Client: My target is a DUF305 domain-containing protein from Ponticaulis sp.: MKTLIASTMLGMAMLASPAALADHHEEHAAKYSVKTSTIGDLLDNPETLAIFEKHLPEIVSHPQIDMGRMMTLGEAQSYEPGMISDEKLEAMDADLAALH

The starting binder is a nanobody, numbered sequentially rather than by an antibody scheme: QVQLVESGGGLVQAGGSLRLSCAASGNIADKSLFGWYRQTPGSQRELVATIASIGGKPAGNTNYVDSVKGRFTISGDNAKNTVYLQMSSLKPEDTAVYYCNLGPFLSSDPEAYEYWGQGTQVTVSS

In silico complex, binder last:
């Protein structure tokens, strides 16, 4: 009566929800991307900001970043390819694609 | 060194239009943004619009402050190193001194040179 009911059923019910499974399936296409999301959008969303800070902390804290808010990181790369490398953008896109 | 010269300001009635020009001379760095700023007495300068400089030419992406979106258009003429601000549907609150600015974007030296024009007055009468 004690341990079987409370622990297992609550956890399994939340994980087995059709809405939760549908959310995972419907997020296969990237909601955010270094090629399509603006720097401003990435800065203003807490989840994307954390990813932005992880990969490109020098860019997030850059005193000129607000002048580029309407650019994508792909566009900004041409201005500073040493700080914004292809490797960092690919790693950042992988993390962005994992967001649900 | 870079010099910026604004022109095209003046007096206009509400609802009217003006086109500001900013002619840039000298060697423009590859990694720069052109901007228009405005200032009223007793206030700080505020950014109005930017255009990216690609290869030293004002031809990249544009950005606007919300209060001017749909009314103002920033553009560049690559052949003349000139930036324009087309202002339409002008309102009395657009009255200000308008300054052209050229500064580095994402420079590894954040204290790299920034250049300002002397400003041009825009006055919008009600």
């Amino acid at each position: 009566m004690k341990t079987l009911i409370a622990s297992t059923m609550l956890g399994m019910a939340m994980l087995a929800s059709p809405a939760a499974l549908a959310d995972h399936h419907e997020e296969h296409a990237a909601k955010y991307s270094v090629k399509t999301s603006t720097i401003g959008d990435l800065l203003d969303n807490p989840e994307t900001l954390a990813i932005f800070e992880k990969h490109l902390p020098e860019i997030v804290s850059h005193p000129q970043i607000d002048m580029g808010r309407m650019m994508t990181l792909g566009e900004a790369q041409s201005y500073e390819p040493g700080m914004i490398s292809d490797e960092k953008l690919e790693a950042m896109d992988a993390d962005l694609a994992a967001l649900h | 060194q870079v010099q910026l010269v604004e022109s095209g300001g003046g007096l206009v009635q509400a609802g009217g239009s003006l086109r500001l020009s900013c002619a840039a001379s000298g060697n423009i760095a590859d990694k720069s943004l052109f901007g228009w700023y405005r200032q009223t007495p007793g206030s700080q300068r505020e950014l109005v619009a930017t255009i990216a400089s690609i290869g030293g030419k004002p031809a990249g992406n544009t950005n606007y402050v919300d209060s001017v979106k749909g009314r103002f258009t920033i553009s560049g003429d690559n052949a003349k190193n000139t930036v324009y601000l087309q202002m339409s549907s002008l309102k009395p609150e657009d009255t200000a001194v308008y300054y052209c600015n050229l500064g580095p974007f994402l420079s590894s030296d954040p204290e790299a040179y920034e250049y300002w024009g002397q400003g041009t007055q825009v006055t919008v009468s009600s």

What does the site look like?

Consultant: It is mostly helical. The target offers a hydrophobic patch around Met67, Met71, Ala76 and Tyr79, with polar His62, Gln64 and Glu80 in neighbouring loops. The nanobody meets it with CDR1 and CDR3, while its framework touches target Met70. All structures and outcomes here are computed predictions, not measurements.

Client: The first round makes K31R in CDR1 with G103N and S107F in CDR3. Lys31 lies against target Tyr79 and hydrogen-bonds to its backbone, Gly103 has no steady contact, and Ser107 makes backbone hydrogen bonds to target His62 and Gln64. Does this weaken or strengthen the association?

Consultant: It is predicted to weaken it. No reliable pose emerges, so contacts cannot tell us which swap is responsible.

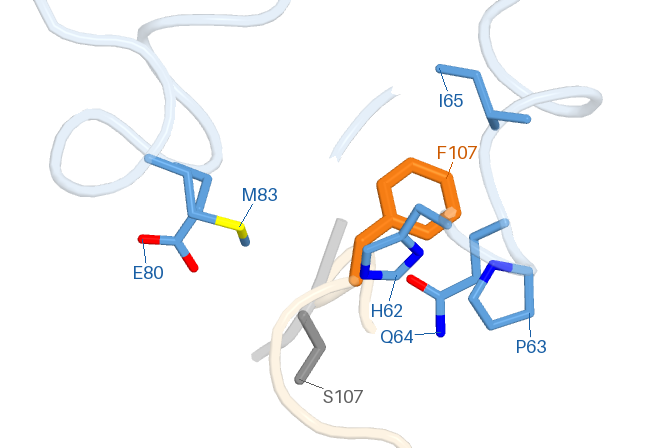
S107F is laid onto the parent's pose near target His62, Gln64 and Glu80, with the old side chain gray, the new one orange and target residues blue. Throughout, dashed lines are the polar contacts of just the one model drawn; the discussion ignores those that don't recur across predictions.

Client: In CDR3, Leu106 touches target Ile59, His62 and Glu80 and makes a backbone hydrogen bond to Gln64. Would L106N be a step backward?

Consultant: Yes, predicted binding worsens, and the binder's placement becomes uncertain. Asparagine is close to leucine in size but polar, which suggests this spot needs hydrophobic packing.

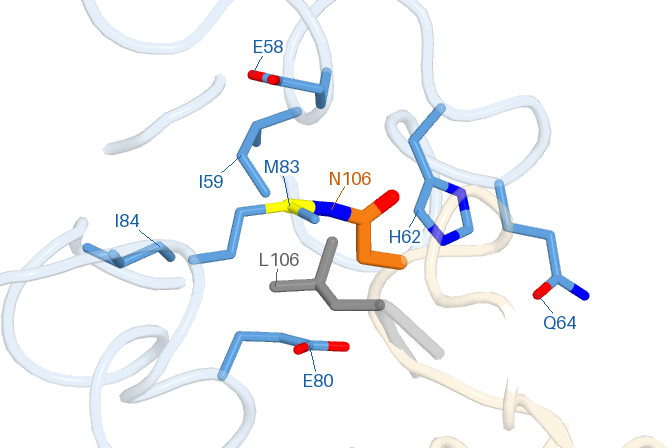
L106N is shown with target Ile59, His62, Gln64 and Glu80.

Client: Its neighbour Phe105 rests against target Gln64, Met67, Gly68, Met71, Ala76 and Tyr79. Give a verdict on F105G with L106F: tighter, looser or the same?

Consultant: Looser, by prediction, with no dependable pose. Removing the ring probably uncovers the hydrophobic patch, though the bulkier residue at 106 could also contribute.

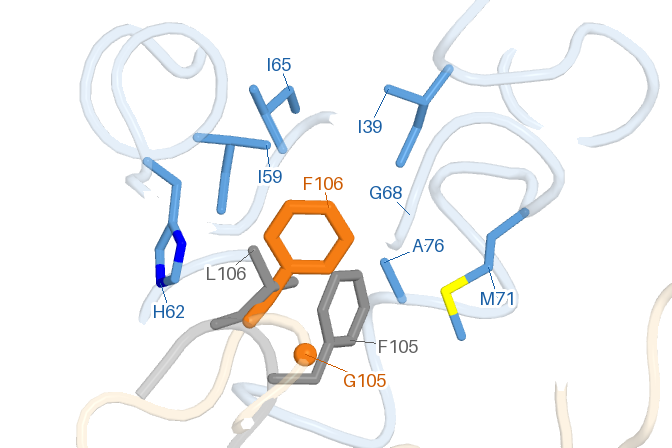
F105G and L106F are shown with target Ile59, His62, Met71 and Ala76.

Client: In CDR1, Ser32 only grazes target Tyr79, while Leu33 leans on target Met67 and Met71. Does S32G with L33W improve binding?

Consultant: No, modelled binding gets worse, and the pose is unresolved. Tryptophan may crowd the methionines, or glycine may make the loop too flexible.

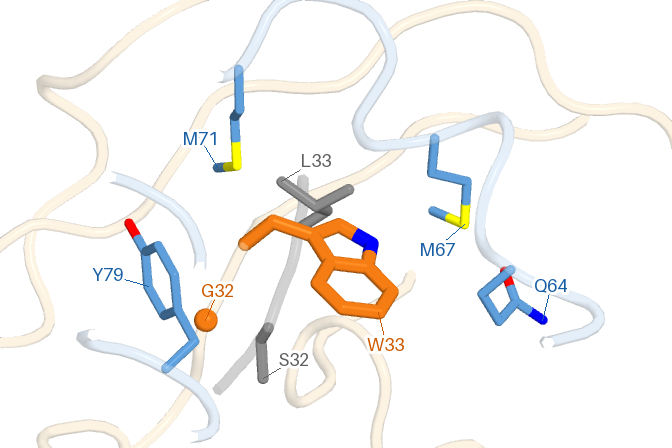
S32G and L33W are shown with target Met67, Met71 and Tyr79.

Client: Back to binder Ser107, with its backbone bonds to target His62 and Gln64. Could S107N cost some grip?

Consultant: No, the predicted grip tightens greatly, and this becomes the parent. Asn107 keeps only the bond to Gln64, but target Tyr79 gains a backbone hydrogen bond from binder Ser32 and packing from Leu106. The benefit seems indirect, perhaps from better seating of both loops.

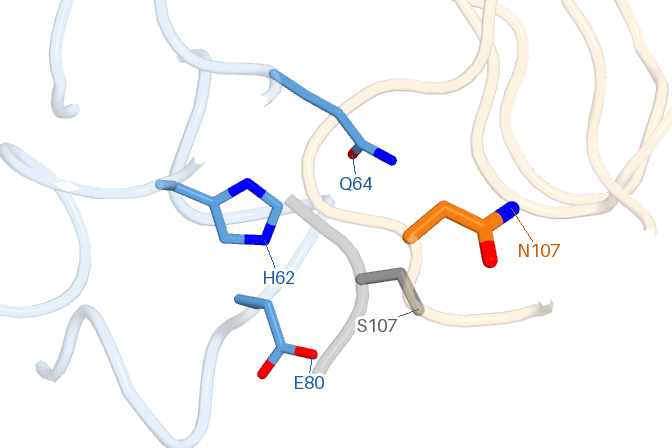
S107N is shown with target His62, Gln64 and Glu80.

Client: Now S32M, L33I and P104H. Ser32 has that new bond, Leu33 touches target Met67 and Met71, and Pro104 in CDR3 rests on target Gln64. Is the association weaker or stronger?

Consultant: Much weaker, as computed. Ile33 keeps both methionines and adds target Tyr79, and His104 makes a backbone bond to Gln64. However, Met32 has no lasting contact, binder Lys31 loses its hydrogen bond to Tyr79 and a salt bridge to target Glu80, and framework Asn63 loses a hydrogen bond to target Glu75. Those polar losses probably outweigh the gains.

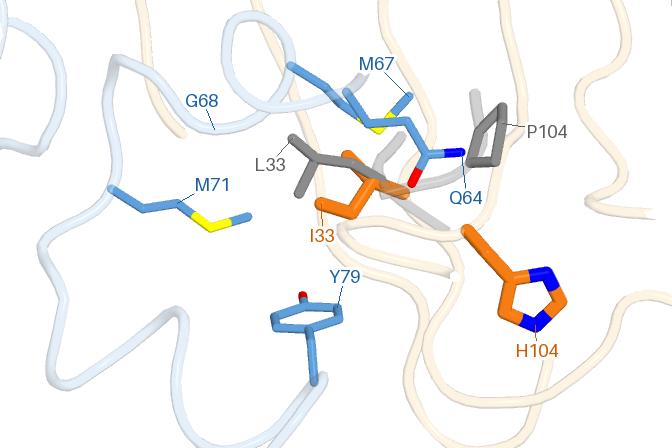
L33I and P104H are shown with target Gln64, Met67, Met71 and Tyr79.

Client: Binder Lys31 holds target Tyr79 and Glu80, and Ile54 in CDR2 lies against target Ser78 and Tyr79. Would K31R with I54V be a step backward?

Consultant: Yes, a large one in predicted binding. Arg31 keeps lysine's contacts, but Val54 falls out of steady contact. Framework Leu47 gains target Met67, while the hydrogen bonds from binder Ser32 and Asn63 disappear. Valine may be too short, although neither swap is isolated.

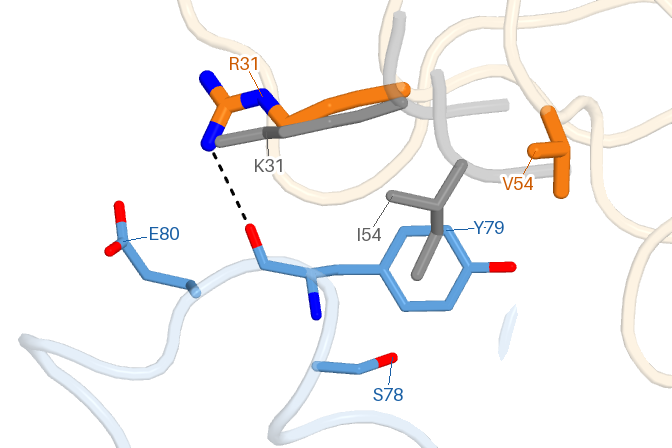
K31R and I54V are shown with target Ser78, Tyr79 and Glu80.

Client: What is the verdict on I54R alone, replacing that same contact with target Ser78 and Tyr79?

Consultant: Binding is predicted to be looser. Arg54 merely brushes Ser78, and binder Ser32 and Asn63 again lose their bonds. In this parent, arginine apparently cannot replace isoleucine's packing.

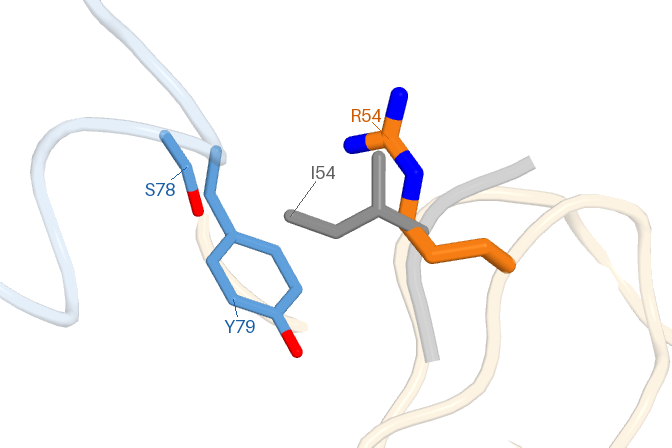
I54R is shown with target Ser78 and Tyr79.

Client: Does P104Q, replacing the proline that rests on target Gln64, improve binding?

Consultant: No, computed binding is far worse. Gln104 makes a backbone bond to Gln64, but binder Lys31 and Ser32 lose their polar links to the target's Tyr79 and Glu80 region. Proline's rigidity may hold CDR3 in a shape that lets CDR1 engage, which would also fit the histidine variant.

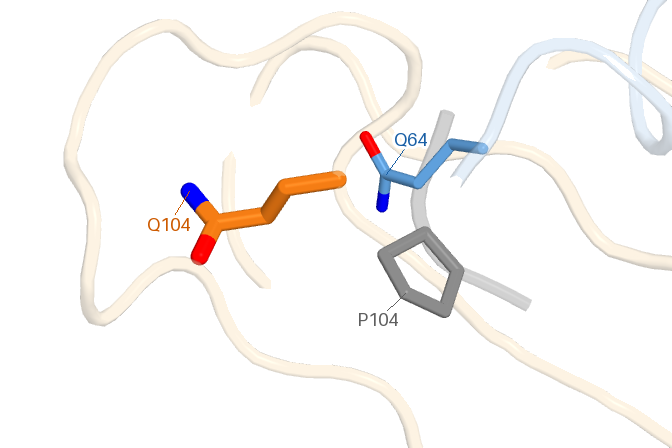
P104Q is shown with target Gln64.

Client: Could I54E, putting an acid where isoleucine meets target Ser78 and Tyr79, cost some grip?

Consultant: Yes, the modelled grip loosens sharply. Glu54 finds no stable partner, and the bonds from binder Ser32 and Asn63 go. Lost packing is a likely cause, and negative charge may be unwelcome on a surface carrying target Glu80.

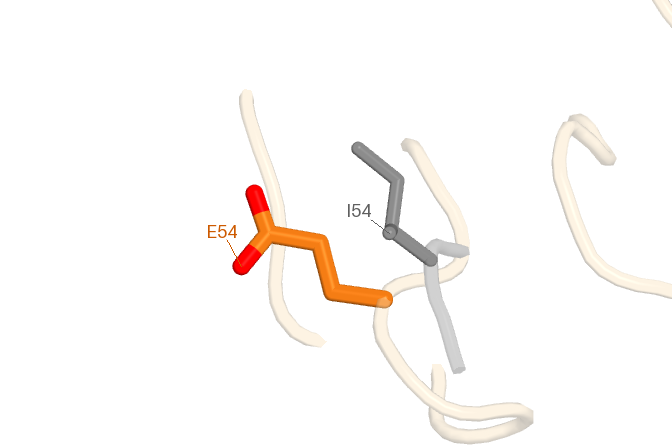
I54E is shown with the old binder laid onto the new pose and no target residue near enough to draw.

Client: Ser53 in CDR2 makes a backbone hydrogen bond to target Tyr79. Does S53W weaken or strengthen the association?

Consultant: It weakens it, in the prediction. Trp53 makes no steady contact, and the binder also loses the Lys31 salt bridge and the Ser32 and Asn63 bonds. In these surroundings, the large ring may displace the loop.

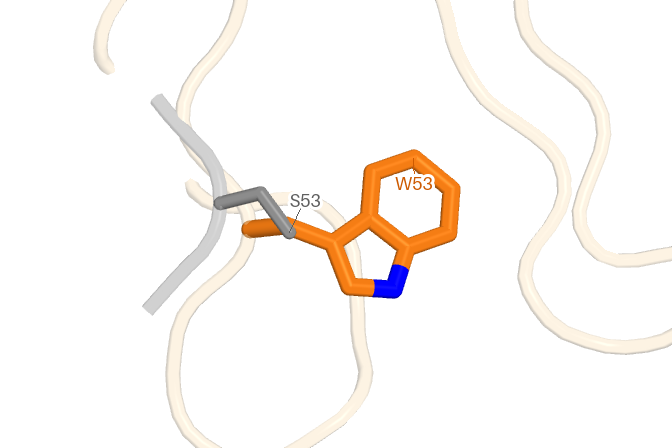
S53W is shown with no target residue near enough to draw.

Client: This round combines L33I, S53M and G55A. Leu33 touches target Met67 and Met71, Ser53 bonds to target Tyr79, and Gly55 in CDR2 has no regular partner. Is that a step backward?

Consultant: No, a predicted step forward, and all three swaps enter the parent. Ile33 and Met53 keep the old contacts, Ala55 adds none, and binder Asn61 gains a hydrogen bond to the backbone of target Glu75. Alanine might stiffen CDR2, but no single swap can take the credit.

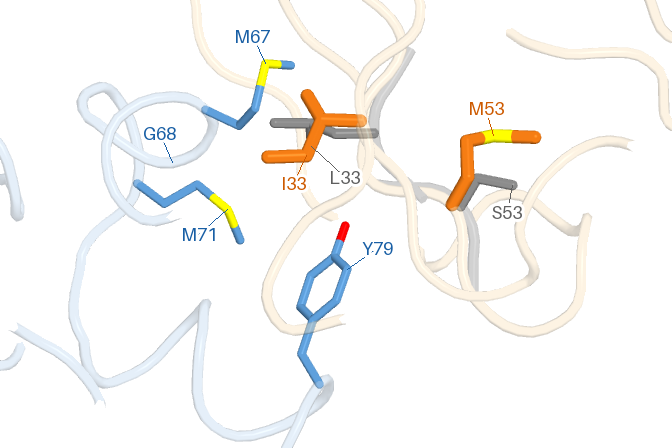
L33I and S53M are shown with target Met67, Met71 and Tyr79.

Client: Binder Met53 now has the backbone bond to target Tyr79, and Ile54 still touches target Ser78 and Tyr79. Is M53W with I54R tighter, looser or the same?

Consultant: Tighter, as modelled, so this becomes the parent. Trp53 keeps the backbone bond, and Arg54 hydrogen-bonds to the Ser78 backbone while lying against Tyr79, although binder Asn61 loses its bond. Each residue hurt alone in the earlier parent. They may support one another, or depend on Ile33 or Ala55.

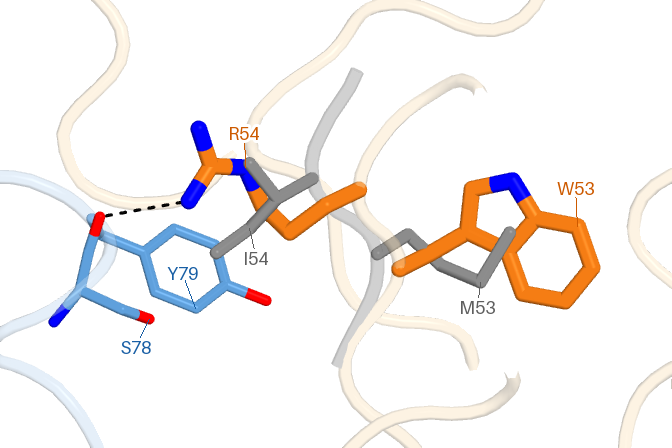
M53W and I54R are shown with target Ser78 and Tyr79.

Client: Binder Ser32 bonds to target Tyr79, Arg54 has those new contacts, and Leu106 touches target Ile59, His62, Tyr79 and Glu80 while bonding to Gln64. Do S32R, R54L and L106G improve binding?

Consultant: No, expected binding is much worse, with no trustworthy pose. Stripping away the Leu106 side chain is a plausible cause, given L106N, but the other swaps may share the blame.

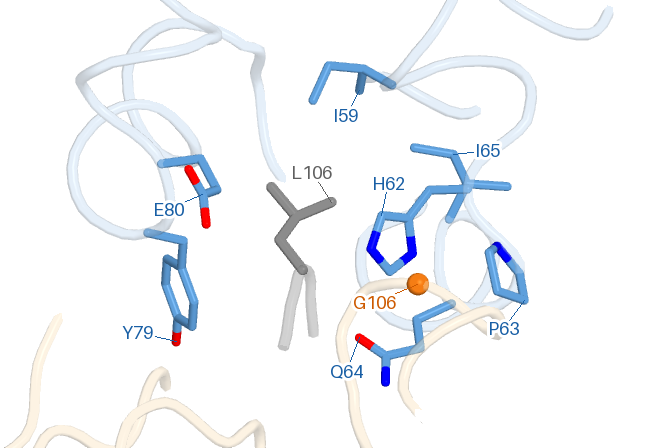
L106G is laid onto the parent's pose near target Ile59, His62, Tyr79 and Glu80.

Client: Take S32N, T50E and F105Y. Ser32 bonds to target Tyr79, Thr50 in CDR2 skims target Met70, and Phe105 sits among target Ile65, Met67, Gly68, Met71, Ala76 and Tyr79. Could these cost some grip?

Consultant: Yes, the predicted grip loosens greatly, and the pose shifts. Tyr105 reaches target Ile39 and hydrogen-bonds to the backbones of Ile65 and Gly68, but leaves Tyr79. Asn32 touches and bonds to Tyr79, and binder Glu50 and Asn61 meet target Met67, with Asn61 also bonding to target Asp66. Meanwhile binder Lys31 loses all its contacts. Accommodating the new hydroxyl may pull the binder out of position, though the swaps are not separated.

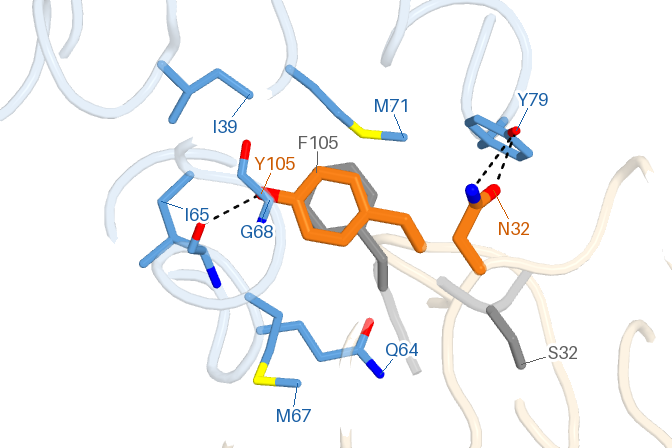
F105Y and S32N are shown with target Ile39, Ile65, Gly68 and Tyr79.

Client: Binder Trp53 makes its backbone bond to target Tyr79. Does W53R weaken or strengthen the association?

Consultant: It is predicted to weaken it severely, leaving no reliable pose. A backbone contact does not explain such sensitivity; the side chain may help shape CDR2, or adjacent arginines may repel.

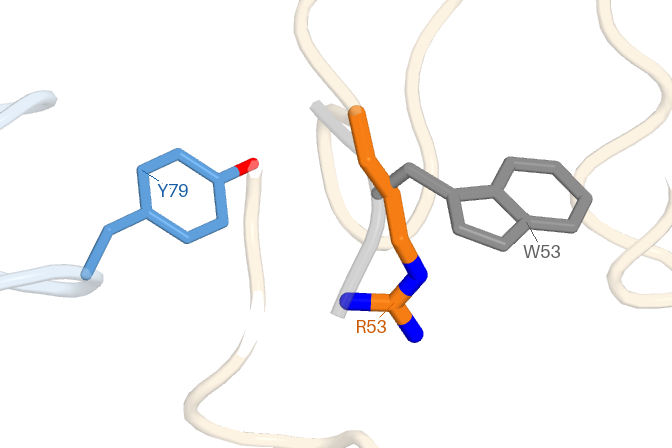
W53R is shown with target Tyr79.

Client: Which design comes out best?

Consultant: The parent from round thirteen, carrying L33I, S53W, I54R, G55A and S107N. Its interface is confidently modelled, and its predicted binding is far better than the starting design's.

Its sequence is: QVQLVESGGGLVQAGGSLRLSCAASGNIADKSIFGWYRQTPGSQRELVATIAWRAGKPAGNTNYVDSVKGRFTISGDNAKNTVYLQMSSLKPEDTAVYYCNLGPFLNSDPEAYEYWGQGTQVTVSS

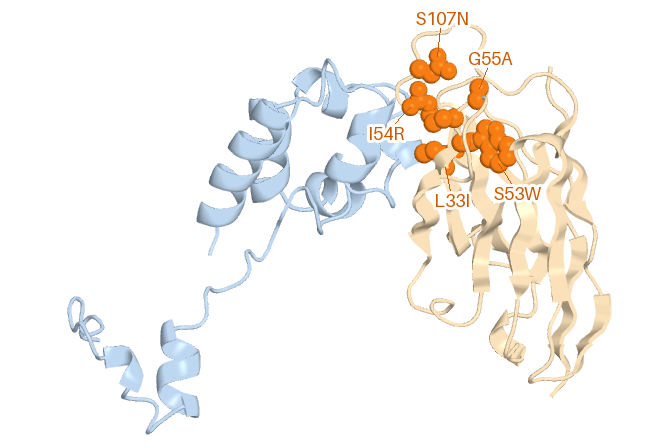
The whole final complex is shown with the target pale blue, the binder pale orange and side chains that differ from the start as orange spheres.

Client: What does this target want from a binder?

Consultant: The predictions favor a hydrophobic CDR3 core, with Phe105 on the target's Met67 and Met71 patch and Leu106 by target Ile59 and His62. Rigid Pro104 and small, polar Asn107 flank them at target Gln64, with asparagine giving the clearest single gain.

They also favor surrounding target Tyr79 with binder Lys31, Ser32, Ala52, Trp53 and Arg54, while Lys31 pairs with target Glu80. An aliphatic residue at binder position 33 suits the methionines. Framework Leu47, Asn63 and Val65 cover target Met70, and Asn63 bonds to target Glu75.

On the binder, they disfavor losing Pro104, a polar residue at 106, an acid at 54 and arginine at 53 beside Arg54. Changes at 31, 32 and 105 also fare poorly, though only combinations test them. CDR2 residues are best judged together, since Trp53 and Arg54 are favored only as a pair in the parent carrying Ile33 and Ala55.